# Nanobody variants against a bacterial DUF2185 protein

A lysine on one strand of the target, a bacterial DUF2185 domain-containing protein, meets both CDR1 and CDR3 of this nanobody binder. All structures and binding effects described here are computed predictions, not experimental findings.

Target sequence: MNVDPNRKAYVCIHVFDNTRPINLVSRPDGDWCFLCGEEHDDDASQYRVVGIGHLFDRDNSLLELKDLQPDWEAERAAPRGAWLRTRCEFDD

Starting binder: EVQLVESGGGLVQPGRSLTLSCAASGFTSSILGMGWYRQAPGKQRELVAAFIARKPLQADSVKGRFTISRDNAKNSIYLQMNSLRPEDTALYYCAAELYYEPELYWGQGTQVTVSS

Computed backbone of the complex, before any changes:
Amino acid sequence: MNVDPNRKAYVCIHVFDNTRPINLVSRPDGDWCFLCGEEHDDDASQYRVVGIGHLFDRDNSLLELKDLQPDWEAERAAPRGAWLRTRCEFDD
Amino acid sequence: EVQLVESGGGLVQPGRSLTLSCAASGFTSSILGMGWYRQAPGKQRELVAAFIARKPLQADSVKGRFTISRDNAKNSIYLQMNSLRPEDTALYYCAAELYYEPELYWGQGTQVTVSS
């Protein structure tokens, strides 16, 4: 198990409210972000912080991503679909 | 001991600028993120700006006027507030989110008052 379930992660508001599925998982600087994968306003209020264990409990298809490396991300087109892994793009 | 120390508040006229600073010290756990909140009289505390992962984001109500920045060498974040309006009057708080602790850590707050 590469991830402590009590570690915090960012989520978009749609994942937080469970109104959209998790289709984008990103690890910038080793953090965890669980996102719906759709466009968001650039608005800080559109994000929340949760314990990562709740997200794995909610969607066990995320267990496949426990080995996702820092500075990588995974995206899929639909729930339970195949993940495409790529490196995170950074602005300095 | 864990400390967040805000500074830079004050009384300014509408249309002017202020820069708030927050220095963090004494943290033994890694900080997930830091941000600025504000609370106007009679209102709930609201998020103003934060780093979400490494991305600086502002609340919609202050976009184009406020900018968050950071200096990792000093464990500090800043809030540049331009084109200040009377409705920006509030007590501004620095907050830190830690990876493994359930509570946010809060500073004492710095008052910003925008009045003619």

Numbering is sequential along each chain, not by an antibody scheme. The lysine is target Lys8, while the binder's CDR2 covers target Tyr10, Tyr47 and the loop from Asp42 to Ala44.

## Trial 1: E103G

Set against the starting design, E103G has far superior predicted binding. CDR3's Glu103 only grazes target Lys8, whereas Gly103 forms a backbone hydrogen bond to it, and binder Arg54 gains packing against target Asp29. Glycine's flexibility may let the loop settle around the lysine. This variant becomes the running best.

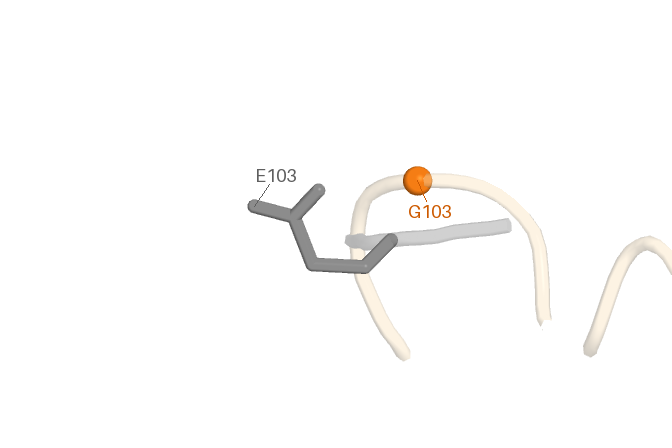
E103G is shown with the old side chain gray and the new orange; target residues, blue in other close-ups, are too distant to draw. Here and below, any dashes link polar atoms that lie close in one sampled model; the text counts only contacts that most of the models share.

## Trial 2: Y99E and P102W

With Y99E and P102W, the interface is predicted to bind far worse. In CDR3, Tyr99 rests against target Arg7 and hydrogen-bonds to Asp31 and the Lys8 backbone, while binder Pro102 lies at the fringe of Lys8. The variant cannot be placed reliably. An acid near Asp31 or a loop deprived of proline's rigidity could be responsible, and neither mutation is kept.

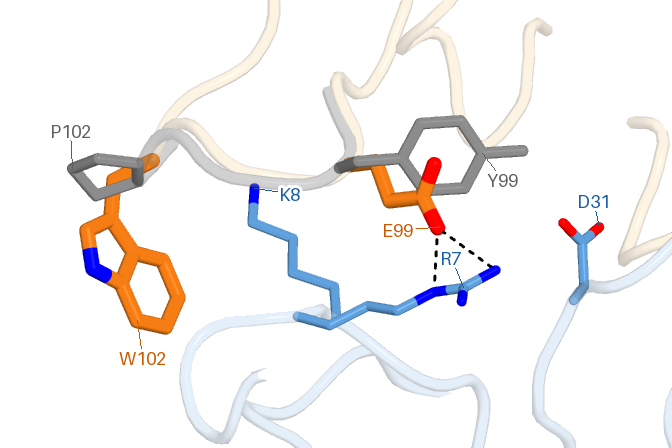
Y99E and P102W are shown with target Arg7, Lys8 and Asp31.

## Trial 3: E97D and L98Q

The modelled interaction of the E97D, L98Q variant loses much strength against the running best. In CDR3, Asp97 keeps the salt bridge to target Lys8 but loses contact with Val49, and Gln98 preserves the leucine's backbone bond to Lys8. The lost packing or the more polar residue at 98 may matter. The pair is dropped.

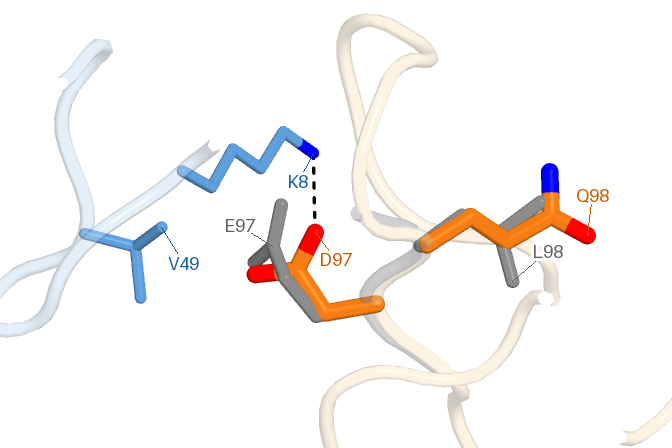
E97D and L98Q are shown with target Lys8 and Val49.

## Trial 4: Y99K

In a word, the prediction for Y99K is better. Binder Lys99 retains the backbone pairing with target Lys8 but gives up the tyrosine's contacts with Arg7 and Asp31, and binder Leu32 also leaves Asp31. These losses do not explain the gain, though a positive charge may suit this acidic target. Y99K is carried forward.

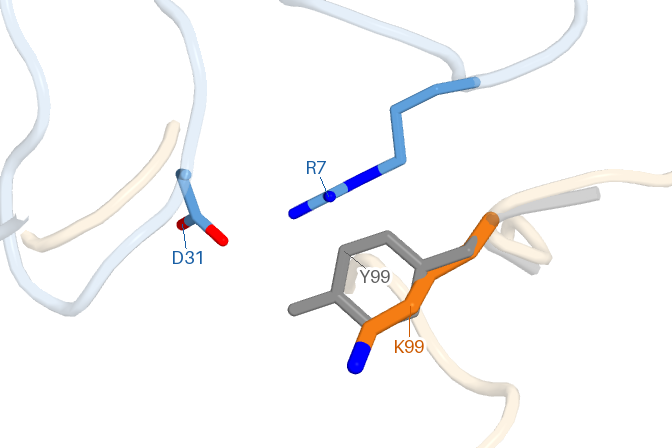
Y99K is shown with target Arg7 and Asp31.

## Trial 5: I52Q and K55M

Together, I52Q and K55M sharply lower predicted affinity. In CDR2, Ile52 lies against target Tyr10 and Tyr47, and Lys55 forms a salt bridge with target Asp42. No dependable binding mode emerges for the variant, which is discarded. A polar amide may sit poorly against the two rings, but its effect is not isolated.

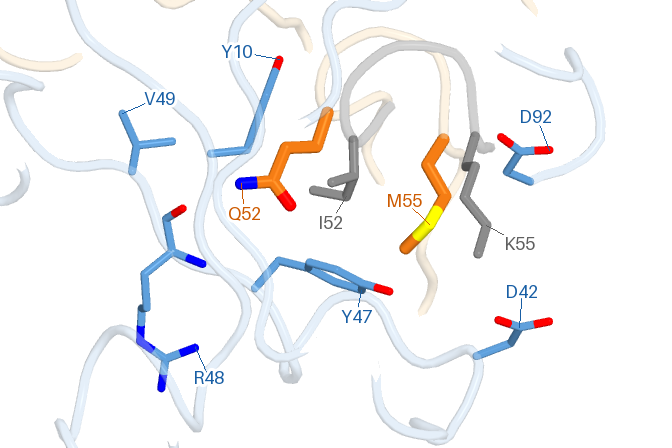
I52Q and K55M are laid onto the earlier design's pose, with target residues including Tyr10, Asp42 and Tyr47.

## Trial 6: A53H and K99Q

Compared with the running best, the A53H, K99Q variant shows far inferior computed binding. CDR2's Ala53 nestles against target Tyr10, and binder Lys99 pairs with the target backbone. The new contacts are uncertain. Since glutamine could keep that backbone bond, crowding by histidine seems the likelier cause. Both are set aside.

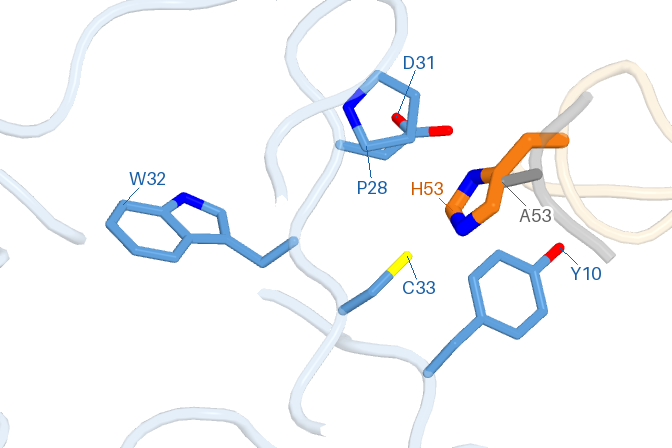
A53H is shown with target Tyr10, Pro28, Asp31, Trp32 and Cys33.

## Trial 7: Y100S

For Y100S, the modelled interface binds worse. CDR3's Tyr100 leans on target Asp4 and Arg7, which serine scarcely reaches. Binder Leu32 gains a backbone hydrogen bond to target Tyr10, apparently too little to offset the ring's lost surface. Tyr100 stays.

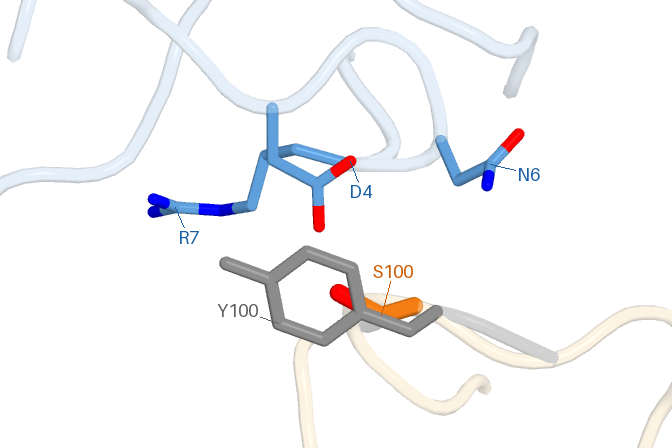
Y100S is shown with target Asp4, Asn6 and Arg7.

## Trial 8: E101W

The interaction made by E101W is predicted to be much weaker than that of the running best. CDR3's Glu101 hydrogen-bonds through its backbone to target Lys8, while the variant finds no convincing fit. The bulky indole may disturb the loop shape behind that bond. Glu101 is retained.

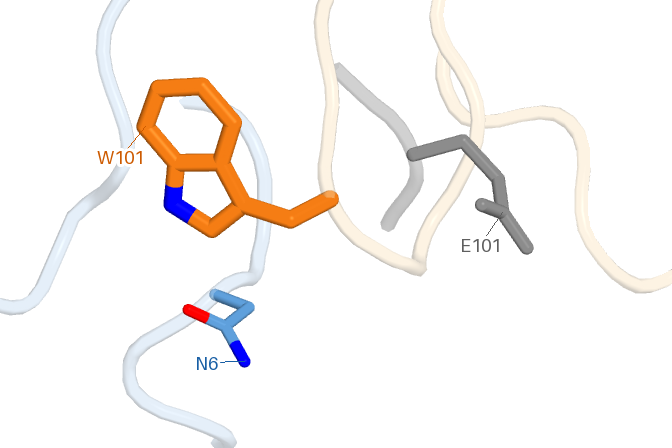
E101W is shown with target Asn6.

## Trial 9: K99E

The one-word prediction for K99E is worse. Binder Glu99 keeps the backbone bond to target Lys8 and adds packing and a salt bridge with Arg7, but also brings negative charge close to target Asp31. That repulsion may outweigh the new bridge, so Lys99 remains.

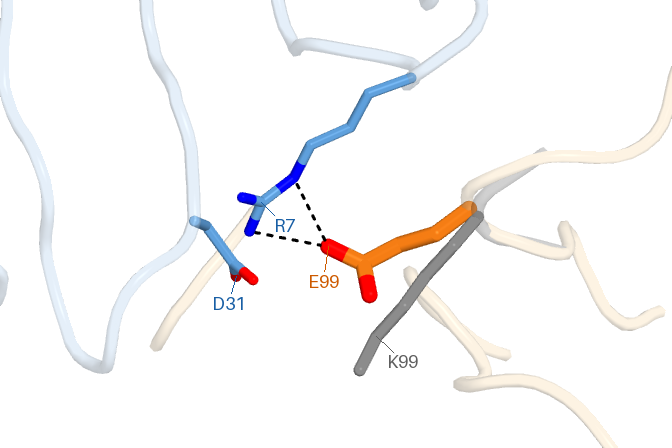
K99E is shown with target Arg7 and Asp31.

## Trial 10: F51L

F51L lowers predicted affinity. Either residue at this CDR2 position only brushes target Tyr10, yet binder Ala53 and Arg54 lose their packing against target Tyr10 and Pro28, respectively. Binder Leu32 now meets target Asp31, and binder Lys99 meets the like-charged target Arg7. Phe51 may brace CDR2 from within, and it is kept.

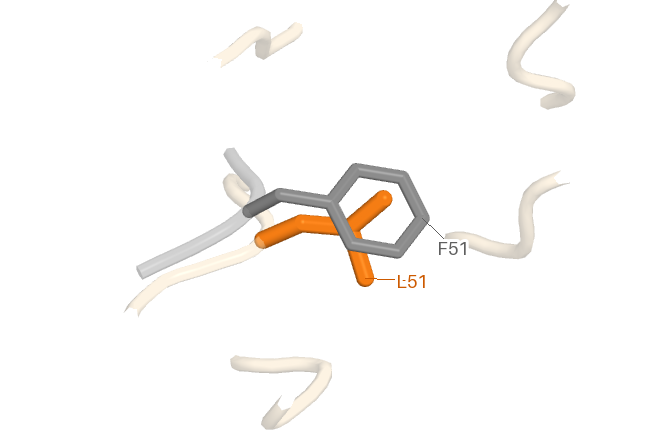
F51L is shown with no target residue near enough to draw.

## Trial 11: L98E and K99E

Set against the running best, L98E with K99E gives far poorer predicted binding. Both original CDR3 residues make backbone bonds to target Lys8, whereas the variant has no trustworthy placement. Adjacent acids may distort the loop or repel the target's acidic surface. The pair is dropped.

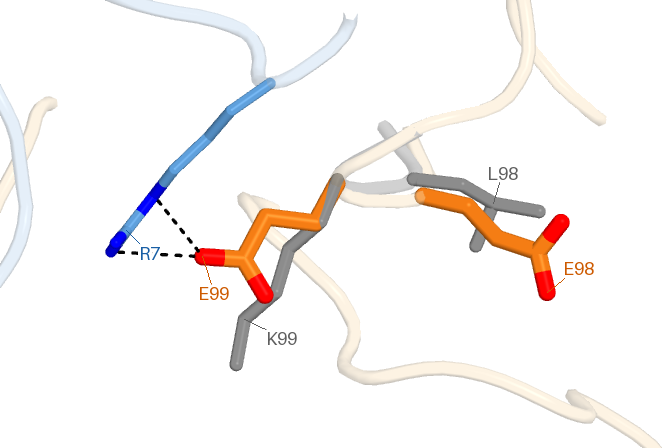
L98E and K99E are shown with target Arg7.

## Trial 12: R54H and L57M

With R54H and L57M in CDR2, the interface is expected to bind worse. His54 gains hydrogen bonds to target Asp31 and the Pro28 backbone, but loses arginine's salt bridge with Asp29 and contact with Phe90. Met57 lacks leucine's packing against target Ala44, and binder Gln58 loses its backbone bond there. Either set of losses could account for the decline, and neither mutation is kept.

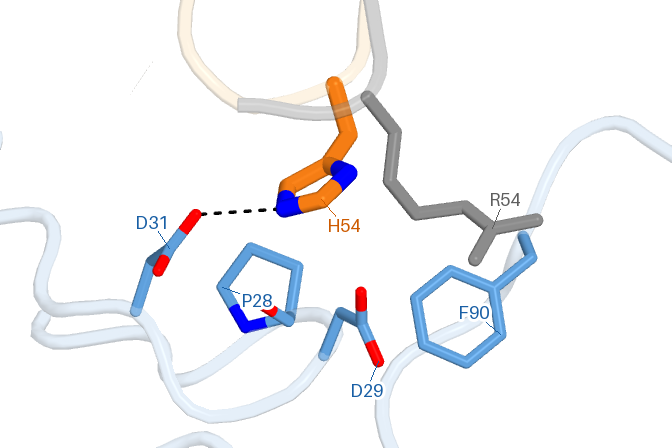
R54H is shown with target Pro28, Asp29, Asp31 and Phe90.

## Trial 13: A53R and K99E

The computed interaction of the A53R, K99E variant weakens greatly against the running best. Its geometry is too uncertain to tell what becomes of Ala53's contact with target Tyr10 or Lys99's bond to target Lys8. K99E alone costs less, suggesting that arginine adds a penalty, perhaps by overfilling alanine's space. The running best stands.

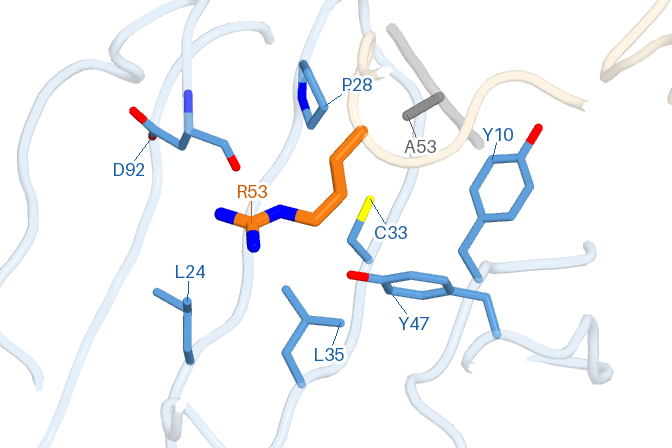
A53R is laid onto the earlier design's pose, with target residues including Tyr10, Pro28, Cys33 and Tyr47.

## Trial 14: E97M

In brief, the prediction for E97M is far worse. Binder Glu97 lies against target Lys8 and Val49 and forms a salt bridge with the lysine. The methionine variant yields no credible complex and is discarded. Hydrophobic bulk probably cannot replace the charge pair.

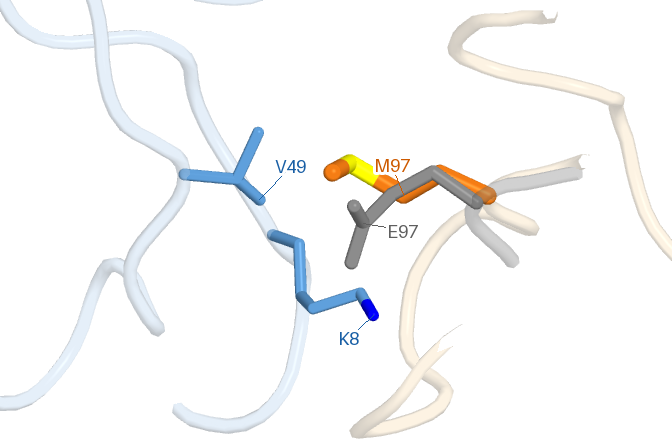
E97M is laid onto the earlier design's pose beside target Lys8 and Val49.

## Trial 15: K55M and E97D

Together, K55M and E97D raise predicted affinity. Binder Met55 trades the salt bridge with target Asp42 for packing against Tyr47, while binder Asp97 keeps both the bridge to target Lys8 and the Val49 contact. Binder Leu32 gains a backbone bond to target Tyr10, and binder Lys99 settles against target Arg7.

Methionine against an aromatic ring is a plausible benefit, but neither mutation is tested alone. Both are carried forward, and the result casts suspicion on their earlier partners, I52Q and L98Q.

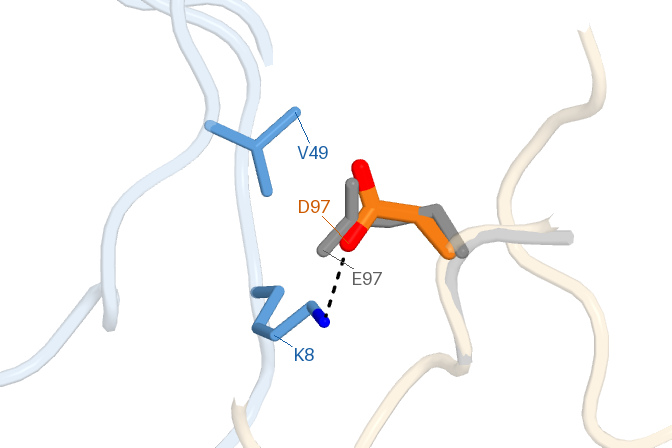
E97D is shown with target Lys8 and Val49.

## Trial 16: L32W and R54I

Against the running best, the L32W, R54I variant has far inferior modelled binding. CDR1's Leu32 fits among target Lys8, Tyr10 and Val49, while CDR2's Arg54 forms salt bridges with target Asp29 and Asp92. The variant's placement is unresolved. Tryptophan may be too large, and isoleucine cannot pair with acids, so either could be responsible. Neither is kept.

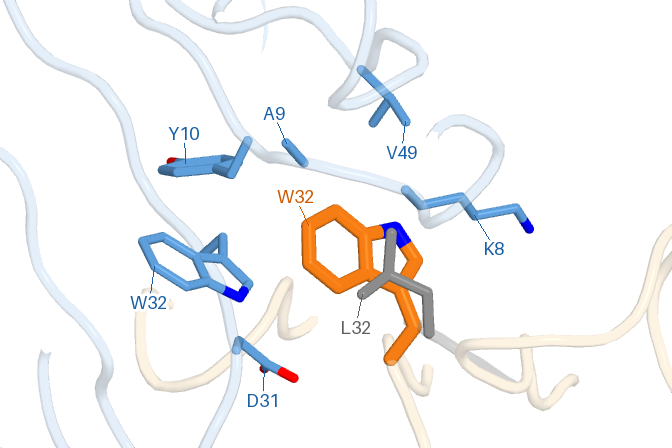
L32W is shown with target residues including Lys8, Tyr10, Asp31 and Val49.

## The best design and what the target wants

The overall best design comes from trial 15 and carries K55M, E97D, Y99K and E103G. It is predicted to bind far better than the start, with a confidently modelled interface.

Final binder: EVQLVESGGGLVQPGRSLTLSCAASGFTSSILGMGWYRQAPGKQRELVAAFIARMPLQADSVKGRFTISRDNAKNSIYLQMNSLRPEDTALYYCAADLKYEPGLYWGQGTQVTVSS

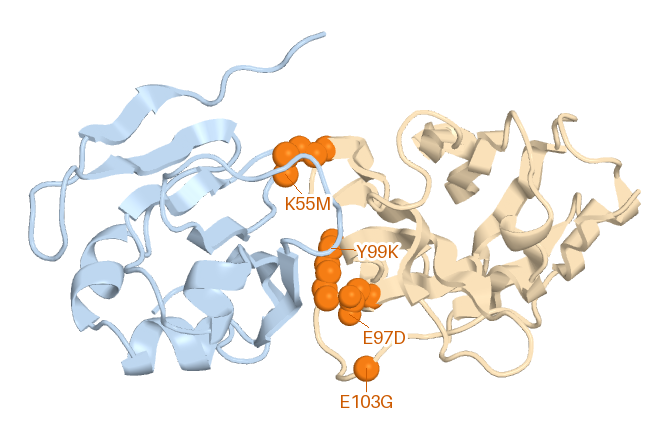
The final complex shows the target in pale blue and the binder in pale orange, with side chains that differ from the start as orange spheres.

The predictions favor a CDR3 that surrounds target Lys8 with an acid at binder position 97 and backbone hydrogen bonds from 98, 99, 101 and 103. They prefer glycine to glutamate at 103, lysine to tyrosine or glutamate at 99, and tyrosine to serine at 100.

Across target Tyr10, Tyr47 and Val49, the favored design uses nonpolar side chains: binder Leu32, Ile52, Ala53, Met55 and Leu57, with Phe51 as a likely support. Binder Arg54 supplies a positive partner for target Asp29 and Asp92.

The predictions argue against methionine at 97, tryptophan at 101 and added acid at 99. Less certainly, because the evidence comes from paired mutations, they also discourage bulk at 32 or 53, polar residues at 52 or 98, and replacing Arg54.